# Editing an antibody Fv against a TfoX/Sxy family protein

Target, a TfoX/Sxy family protein from Ignavibacteriota (possibly one domain): MSPVRTAIENDISEIDDRMKNLGPVSLGWLREIGVVEIEALRRIGAVPVFLEVKKRHPKASLNLLWALEGAVQDIHWMEVTSERKQELKELL

Starting Fv: VH: EVQLQQSGAELVKPGASVKLSCTASGFTISKYFIHWVKQRPEQGLEWIGRILQKFNVLRYDPKFQGKATITADTSSNSAYLQVSSLTSEDTAVYYCARDSFRSDIILYWGQGTSVTVSS VL: DIQMTQTTSSLSASLGDRVTISCRASQDIRKRLNWYQQKPDGTVKLLIYYASKLLSGVPSRFSGSGSGTDYSLTISNLEQEDVATYFCQQYLGQVMTFGGGTKLEIK

Co-folded model of the target and the binder:
């Protein structure tokens, strides 16, 4: 469910950064909620995106949350620190 | 056409609160970041904060936490800014603005609402 | 917070002139910088995004440049309609901040 774009918005140049850590299933889930660009994920944040996905796909696990946070930071999801994971859980 | 229509000028007393509205046409307000910006007379622009209602994302500049409250209402397709405990420092024009589809660029601005705090 | 500084608060120039407005960030903002024009009636419009990319419909006499902490807006061949205040604004951080503005007047 992507936002409606105007002609002026279509003219704005984009920087194409791929989302690290996310496979076809997860990318499909993000597309359903309109998060198709890494810059959108970064501005929204991993927790709000995870929660919106979870509404539609209750079986989504915390592994998705770690993958999203790794994408935000541009690191492999296994590199998300324990401290950061605790902070993310407190925002749930 | 994307437009943001803001509520009319306000003359208010110190200590009161004011709630300003920003109504969207040409798009669904809950699906975009809506920003609020303050401009005191003859001064620059200050970013207050932003809301993305669809994802329950709300951010403020720390300077405005406790002073300003940003909300949105899907049924009226409107965003709101409430400014509390008004003082002369709150006399300003307040703008609402929508970012672009890229979500990192503020593109569409409302016309501004003048708030005057006087005794 | 990332602070944005425009040291020139006002600037006076003649029609046809080239002017450059400077903007400095307190830290590297990786070109996440916009330029806005505010007309005397209060109308605000985006001119430049990502430091140097001209928004469609904005006259080509406007250009932006810079990287790191130092950025500038150049207006060539000044026209009467360019009378306005120009603001830079960073969007790297989650808290967005504006420069203080540079008011441009035509002699």
């Amino acid at each position: 469910m992507s936002p409606v774009r105007t002609a002026i918005e279509n003219d704005i140049s984009e920087i194409d950064d791929r989302m690290k850590n996310l496979g076809p299933v997860s990318l499909g889930w993000l597309r359903e909620i309109g998060v198709v660009e890494i810059e959108a994920l970064r501005r929204i944040g991993a927790v709000p995106v995870f929660l919106e996905v979870k509404k539609r796909h209750p079986k989504a696990s915390l592994n998705l949350l770690w993958a999203l946070e790794g994408a935000v930071q541009d690191i492999h999801w296994m590199e998300v620190t324990s401290e950061r994971k605790q902070e993310l859980k407190e925002l749930l | 056409e994307v437009q943001l229509q803001q509520s009319g000028a306000e003359l208010v007393k110190p200590g009161a609160s004011v709630k300003l509205s920003c109504t969207a046409s040409g798009f669904t307000i809950s699906k975009y970041f809506i920003h609020w910006v303050k401009q005191r007379p003859e001064q620059g622009l200050e970013w207050i904060g932003r809301i993305l209602q669809k994802f329950n994302v709300l951010r403020y500049d720390p300077k405005f936490q406790g002073k300003a409250t940003i909300t949105a209402d899907t049924s009226s397709n409107s965003a709101y800014l409430q400014v509390s405990s008004l003082t002369s420092e709150d006399t300003a024009v307040y703008y609402c603005a929508r970012d672009s589809f890229r979500s990192d660029i503020i593109l569409y601005w409302g016309q501004g609402t003048s708030v005057t705090v006087s005794s | 917070d990332i602070q944005m500084t425009q040291t020139t608060s006002s600037l006076s120039a003649s029609l046809g002139d080239r002017v450059t407005i400077s903007c400095r960030a307190s830290q590297d903002i990786r070109k996440r910088l916009n330029w806005y024009q505010q007309k005397p009636d209060g109308t605000v419009k985006l001119l430049i995004y990502y430091a140097s990319k001209l928004l469609s419909g904005v006259p080509s006499r406007f250009s932006g440049s810079g990287s790191g902490t130092d950025y500038s807006l150049t207006i060539s061949n000044l026209e009467q309609e360019d009378v306005a205040t120009y603001f830079c604004q960073q969007y790297l951080g989650q808290v967005m901040t504006f420069g203080g503005g540079t008011k441009l007047e035509i002699k």

Numbering is sequential along each chain. Binder residues are marked VH or VL; unmarked residues belong to the target. The largely helical site includes a hydrophobic patch (Ile33, Val35, Ile44, Pro48, Val49), a charged stretch around Glu39 and Arg43, and a surface formed by Ile8, Asp11, Ile12 and Ile15.

Every structure and binding outcome here comes from calculation, not measurement. Each trial modifies the best design so far, the incumbent, and is compared with it.

## Trial 1

Changing VH arginine 102 to serine, in CDR-H3, improves predicted binding. The arginine lay against Ile12, Ser13 and Glu14, hydrogen-bonding to the Ser13 backbone; the serine bonds to Glu37 instead. Meanwhile, VH Phe101 moves its backbone hydrogen bond from Glu9 to Arg43. A small side chain may let the loop settle more comfortably. The edit is kept.

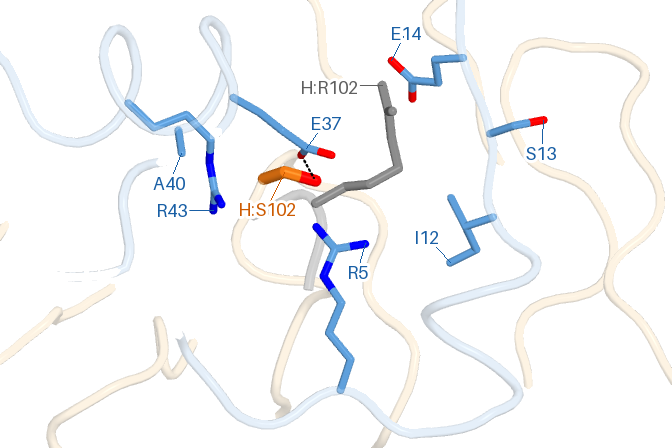
VH arginine 102 (gray) to serine (orange), with target residues including Ile12, Ser13, Glu14 and Glu37 in blue. The close-ups each come from a single predicted structure, whose polar contacts are dashed; the text goes by what most predictions agree on, which may be fewer bonds.

## Trial 2

Four VH edits, tyrosine 32 to glycine, phenylalanine 33 to leucine, arginine 50 to isoleucine and valine 57 to leucine, greatly reduce predicted binding. In CDR-H1, glycine forfeits the tyrosine's packing on Pro3 and bond to the Val4 backbone, while VH Leu33 retains Arg43 but not Ile44. In CDR-H2, VH Leu57 loses Pro48, and the pose shifts. Lost packing may outweigh removing the positive charge of VH Arg50 from beside Arg43. The incumbent stands.

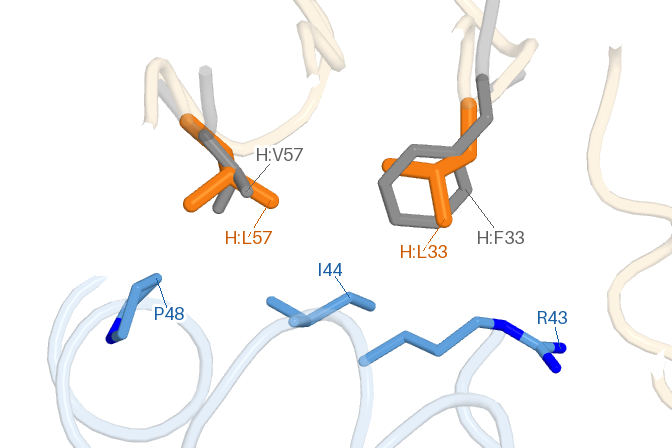
VH valine 57 to leucine and phenylalanine 33 to leucine, with Arg43, Ile44 and Pro48.

## Trial 3

With VH phenylalanine 101 to threonine and VL serine 56 to asparagine, computed binding goes down sharply. The CDR-H3 phenylalanine covered Pro3, Gly34 and Ala40, whereas the CDR-L2 serine only grazed Asp11. The variant has no reliable pose. Losing a large hydrophobic side chain is the likelier cause, though untested alone. Neither edit is kept.

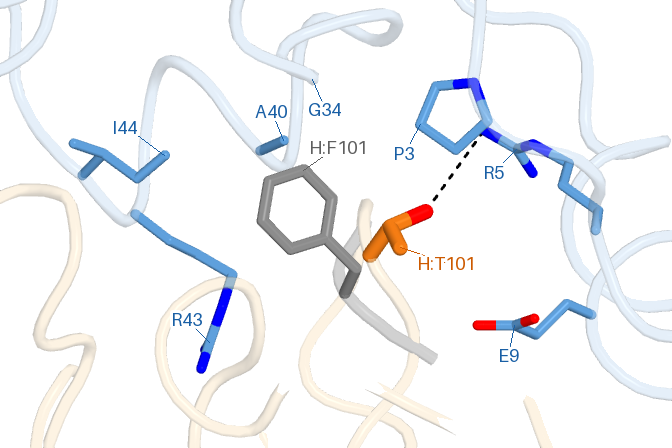
VH phenylalanine 101 to threonine, with Pro3, Gly34, Ala40 and Arg43.

## Trial 4

This trial combines VH aspartate 99 to threonine and tyrosine 108 to phenylalanine with VL tyrosine 49 to valine and serine 56 to asparagine. It underperforms in silico. CDR-H3 loses the aspartate's salt bridge to Arg43 and the tyrosine's hydrogen bond to Thr6. Framework residue VL Val49 touches Ile8 in a shifted pose, but lacks the hydroxyl to bond with the Asp11 backbone. These polar losses plausibly add up, and the incumbent remains.

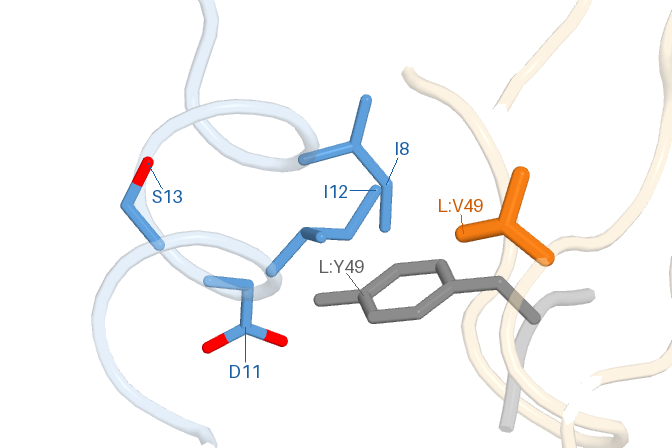
VL tyrosine 49 to valine, with Ile8, Asp11 and Ile12.

## Trial 5

Predicted affinity is higher after VH arginine 50 to glycine and phenylalanine 101 to isoleucine, together with VL tyrosine 50 to leucine and tyrosine 91 to leucine. Glycine removes a positive charge near Arg43, and VH Ile101 rests on Ala40 and Ile44. VL Leu50 preserves the Ile15 contact, while VL Leu91, in CDR-L3, trades Glu14 for Arg43. As the pose shifts, VH Arg59 bonds to the backbones of Arg43 and Ile44. Less repulsion with hydrophobic packing preserved could explain the gain, but no edit is isolated. All four carry forward.

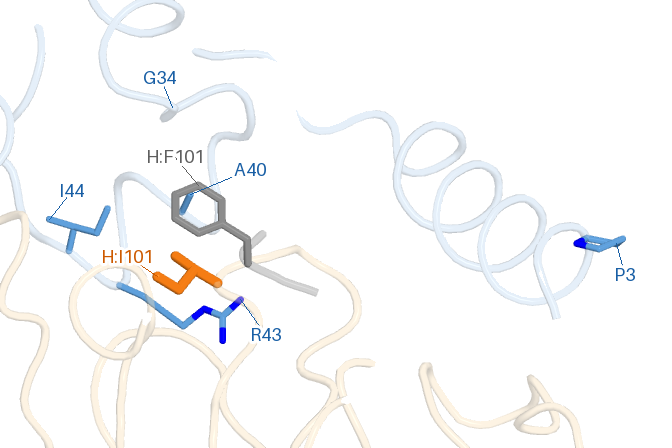
VH phenylalanine 101 to isoleucine, with Pro3, Gly34, Ala40, Arg43 and Ile44.

## Trial 6

On its own, VH aspartate 99 to glycine makes predicted affinity much lower. The salt bridge to Arg43 disappears, and glycine offers no lasting contact in return. The carboxylate probably balances the arginine's charge in this pose, although glycine may also loosen CDR-H3. The aspartate stays.

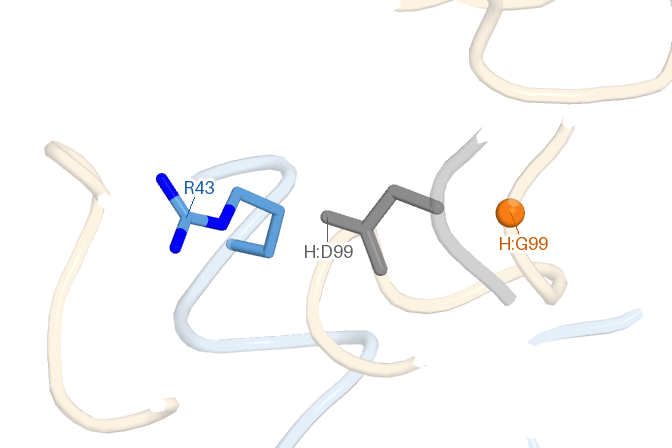
VH aspartate 99 to glycine, with Arg43.

## Trial 7

Pairing VH isoleucine 101 to glycine with VL lysine 53 to arginine strongly reduces predicted binding. The CDR-L2 arginine keeps the lysine's salt bridge to Asp11 and adds one to Glu14. Glycine, however, exchanges packing on Ala40 and Ile44 for a backbone bond to Arg5, and VH Asp99 loses Arg43. As with threonine, the result suggests that VH position 101 needs hydrophobic bulk. Both edits are dropped.

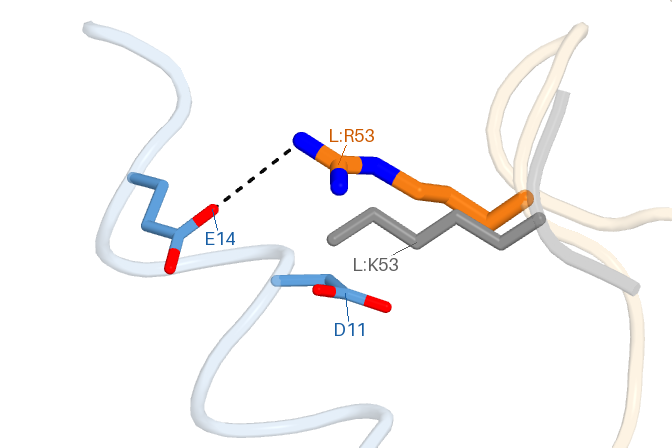
VL lysine 53 to arginine, with Asp11 and Glu14, the old binder overlaid on the new pose.

## Trial 8

The edits are VH serine 102 to lysine and isoleucine 105 to valine, plus VL leucine 91 to tyrosine and glutamine 94 to threonine. Computed binding goes down steeply. In a shifted pose, the lysine pairs with Glu37 and the valine meets Ile12. Yet both edited CDR-L3 positions release Arg43, and the glutamine's bond to the Arg42 backbone goes too. The new contacts apparently cannot compensate, so the incumbent holds.

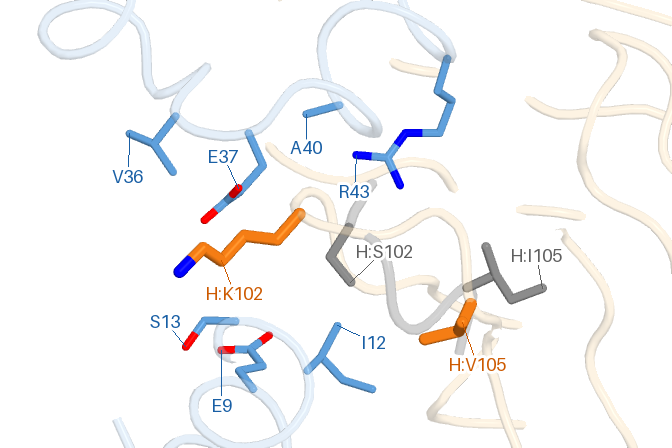
VH serine 102 to lysine and isoleucine 105 to valine, with Ile12, Glu37 and Arg43.

## Trial 9

The design carrying VH serine 103 to valine underperforms in silico. This CDR-H3 serine hydrogen-bonded to Glu37 through both backbone and side chain; valine merely brushes Glu39, Ala40 and Arg43. A small hydroxyl-bearing residue seems better suited to this charged surface than a branched hydrocarbon. Serine is retained.

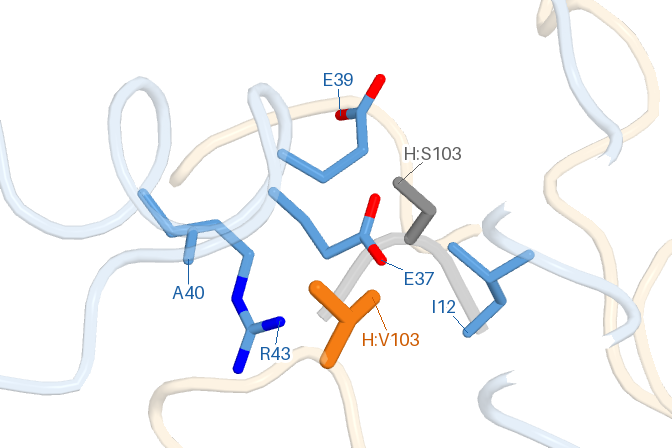
VH serine 103 to valine, with Glu37, Glu39, Ala40 and Arg43, the old binder overlaid on the new pose.

## Trial 10

With VH phenylalanine 33 to aspartate and VL leucine 91 to phenylalanine, the Fv outperforms the incumbent in silico. The aspartate gives up packing on Arg43 and Ile44 and finds no stable partner. VL Phe91 meets Arg43 through a backbone hydrogen bond, where leucine packed against it. The pose shifts, bringing VH Lys54 against Glu52 and breaking the VH Asp99 salt bridge, which is therefore not needed in every pose. The contacts do not readily explain the gain. Both edits join the incumbent.

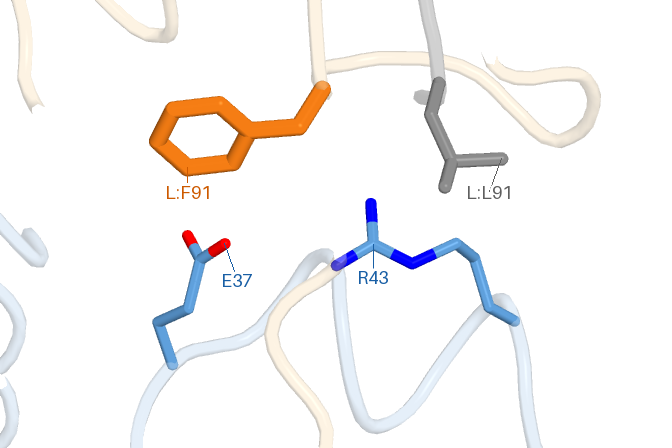
VL leucine 91 to phenylalanine, with Glu37 and Arg43.

## Trial 11

Predicted affinity is far lower with VH lysine 54 to alanine, phenylalanine 55 to isoleucine and arginine 59 to serine, alongside VL leucine 92 to arginine. No dependable pose emerges. In the incumbent's CDR-H2, VH Phe55 spans the hydrophobic patch, VH Lys54 bonds to the Ile33 backbone and VH Arg59 lies against Arg43; VL Leu92 touches Glu39. Shrinking these CDR-H2 side chains together may remove an anchor. The set is discarded.

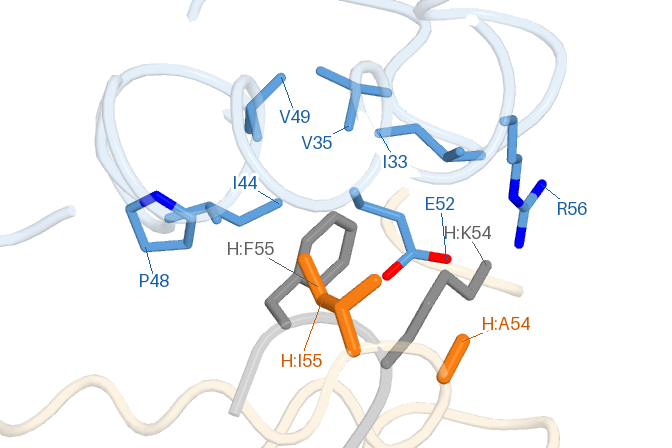
VH phenylalanine 55 to isoleucine and lysine 54 to alanine, with Ile33, Val35, Ile44, Pro48, Val49 and Glu52.

## Trial 12

Here VH serine 102 to tryptophan and aspartate 104 to glutamine accompany VL arginine 32 to tyrosine and glycine 93 to tryptophan. Predicted binding is greatly reduced, and the pose is uncertain. The edits remove the charges that paired VH Asp104 with Arg43 and VL Arg32 with Glu37. The tryptophans may also crowd positions where small residues approached Gly34 and Arg43. The incumbent continues.

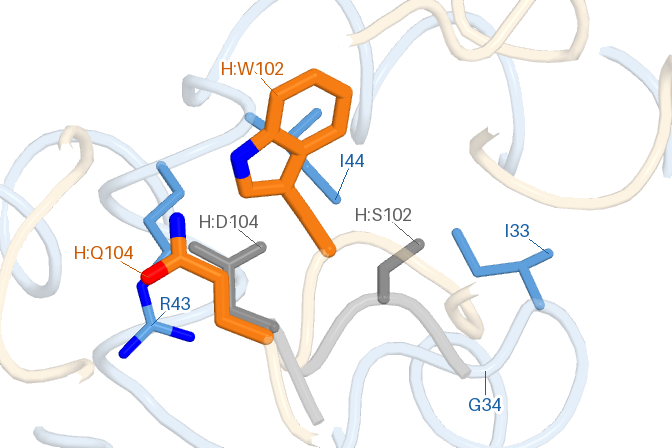
VH serine 102 to tryptophan and aspartate 104 to glutamine, with Gly34 and Arg43.

## Trial 13

Combining VH arginine 59 to phenylalanine and serine 100 to tyrosine with VL tyrosine 49 to arginine and glutamine 94 to alanine sends computed binding far down. VH Phe59 covers Arg43 and Ile44, and VH Tyr100 leaves Ile8 for Arg5 and Gly34. VL Arg49 gains a salt bridge to Glu37 but abandons Ile8 and Asp11, while alanine loses the glutamine's bond to Arg42. The new interactions seem poor substitutes, and none of the edits is kept.

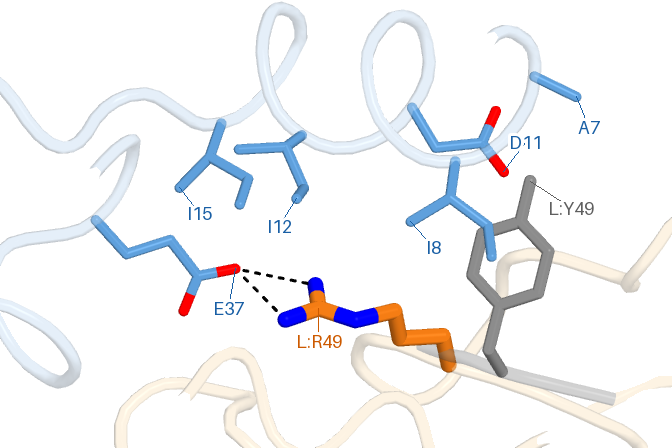
VL tyrosine 49 to arginine, with Ile8, Asp11 and Glu37.

## Trial 14

The variant with VH lysine 54 to arginine and valine 57 to tryptophan, plus VL arginine 30 to histidine and phenylalanine 91 to tryptophan, underperforms badly in silico. VH Arg54 pairs with Glu52 but approaches the like-charged Arg56. VH Trp57 exchanges Pro48 for Ile44 and the Arg43 backbone, and VL Trp91 adds packing on Arg43. In CDR-L1, histidine loses the salt bridge to Glu39. That loss or the added bulk could be responsible. The incumbent is unchanged.

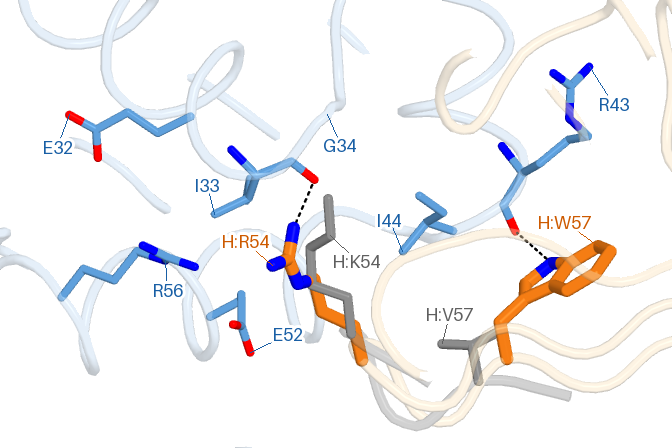
VH lysine 54 to arginine and valine 57 to tryptophan, with Ile33, Arg43, Ile44, Glu52 and Arg56.

## Trial 15

VH phenylalanine 55 to leucine, with VL tyrosine 49 to phenylalanine, leucine 50 to lysine and phenylalanine 91 to tryptophan, gives much lower predicted affinity. Lacking a trustworthy pose, we can reason only from the old contacts. Leucine may underfill the hydrophobic patch, VL Phe49 lacks the hydroxyl that bonded to Asp11, and lysine puts charge where VL Leu50 met Ile12 and Ile15. All four are dropped.

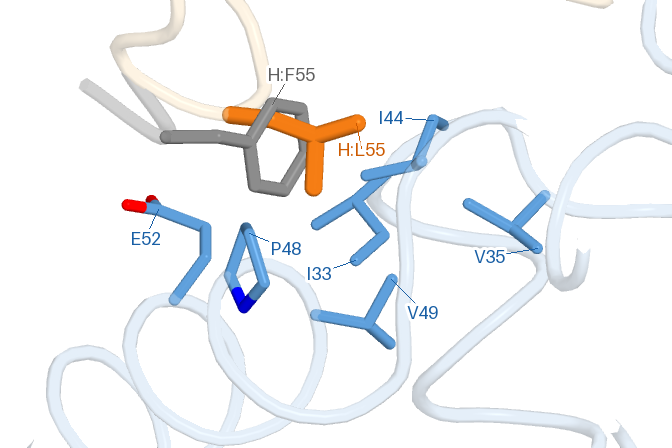
VH phenylalanine 55 to leucine, with Ile33, Val35, Ile44, Pro48, Val49 and Glu52.

## Trial 16

Computed binding falls heavily after VH valine 57 to asparagine, aspartate 104 to phenylalanine and leucine 107 to isoleucine, with VL arginine 32 to isoleucine. Asparagine trades Pro48 packing for a bond to the Arg43 backbone, and VH Ile107 meets Ile8 instead of Val4. VH Phe104 still touches Arg43, but the salt bridges to Arg43 and Glu37 are gone. As in trial 12, neutralizing these positions is a plausible cost. The incumbent stays.

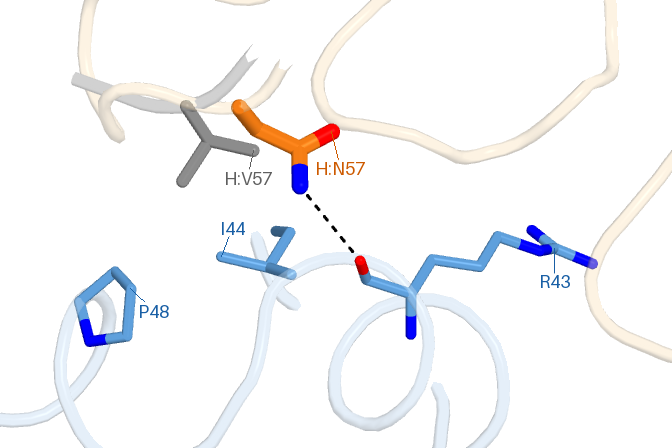
VH valine 57 to asparagine, with Arg43, Ile44 and Pro48.

## Trial 17

This trial changes VH serine 100 to methionine, serine 103 to threonine and isoleucine 105 to glycine, and VL lysine 53 to asparagine. Predicted binding is markedly reduced. The pose shifts, and the edited CDR-H3 positions lose Ile8, Arg43 and Ile12, respectively; threonine and glycine make backbone bonds to Ser2 instead. The asparagine leaves Asp11. The loop appears to have slipped from its seat, and the edits are set aside.

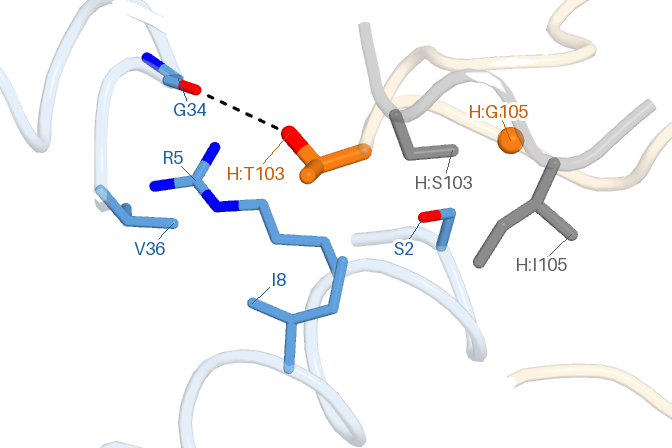
VH serine 103 to threonine and isoleucine 105 to glycine, with Ser2, Arg5 and Ile8, the old binder overlaid on the new pose.

## Trial 18

With VH leucine 52 to isoleucine and valine 57 to threonine, and VL tyrosine 49 to aspartate and phenylalanine 91 to leucine, predicted affinity is far lower. VH Ile52 keeps Ile44 and VL Leu91 keeps the backbone bond to Arg43, but threonine scarcely reaches Pro48. In a shifted pose, VL Asp49 pairs with Arg5 and leaves Ile8 and Asp11. Again, a salt bridge may not replace the tyrosine's packing and hydrogen bond. The incumbent holds.

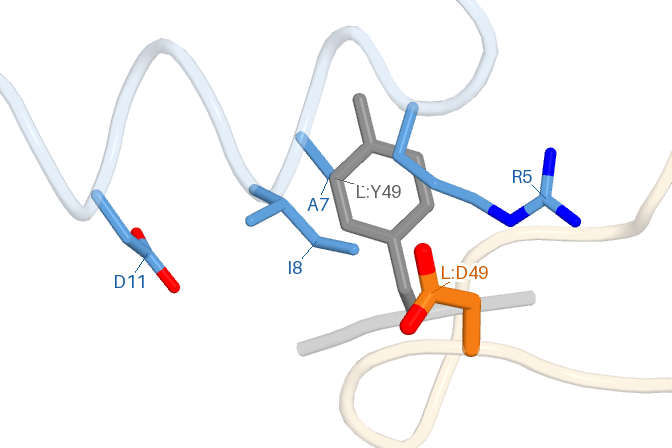
VL tyrosine 49 to aspartate, with Arg5, Ile8 and Asp11.

## The resulting design

The best design comes from trial 10 and carries VH Asp33, Gly50, Ile101 and Ser102 with VL Leu50 and Phe91. It far outperforms the starting Fv in silico, and its interface is modelled with confidence.

Final Fv: VH: EVQLQQSGAELVKPGASVKLSCTASGFTISKYDIHWVKQRPEQGLEWIGGILQKFNVLRYDPKFQGKATITADTSSNSAYLQVSSLTSEDTAVYYCARDSISSDIILYWGQGTSVTVSS VL: DIQMTQTTSSLSASLGDRVTISCRASQDIRKRLNWYQQKPDGTVKLLIYLASKLLSGVPSRFSGSGSGTDYSLTISNLEQEDVATYFCQQFLGQVMTFGGGTKLEIK

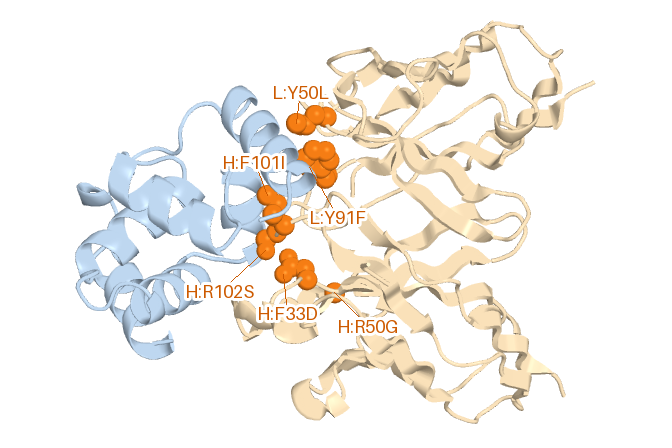
The final complex, with the target pale blue, the binder pale orange and side chains that differ from the start as orange spheres.

## What the target asks of a binder

Most edits were tested in groups, so preferences at individual positions are largely inferred. At the hydrophobic patch, the predictions favor aromatic VH Phe55, flanked by aliphatic VH Leu52 on Ile44 and VH Val57 on Pro48. In CDR-H3, they favor a substantial hydrophobic residue at VH 101 and small serines at VH 100, 102 and 103.

The charged stretch suits complementary partners: VH Asp104 for Arg43, VL Arg30 for Glu39 and VL Arg32 for Glu37, with VL Gln94 bonding to the Arg42 backbone. VH Asp99 is worth retaining, although its salt bridge is absent from the final pose. Around Ile8, Asp11, Ile12 and Ile15, the predictions favor the ring and hydroxyl of VL Tyr49, supported by hydrophobic VL Leu50 and VH Ile105.

They argue against shrinking the hydrophobic anchors, enlarging the CDR-H3 serines, neutralizing the paired charges, or giving up established packing for a new salt bridge.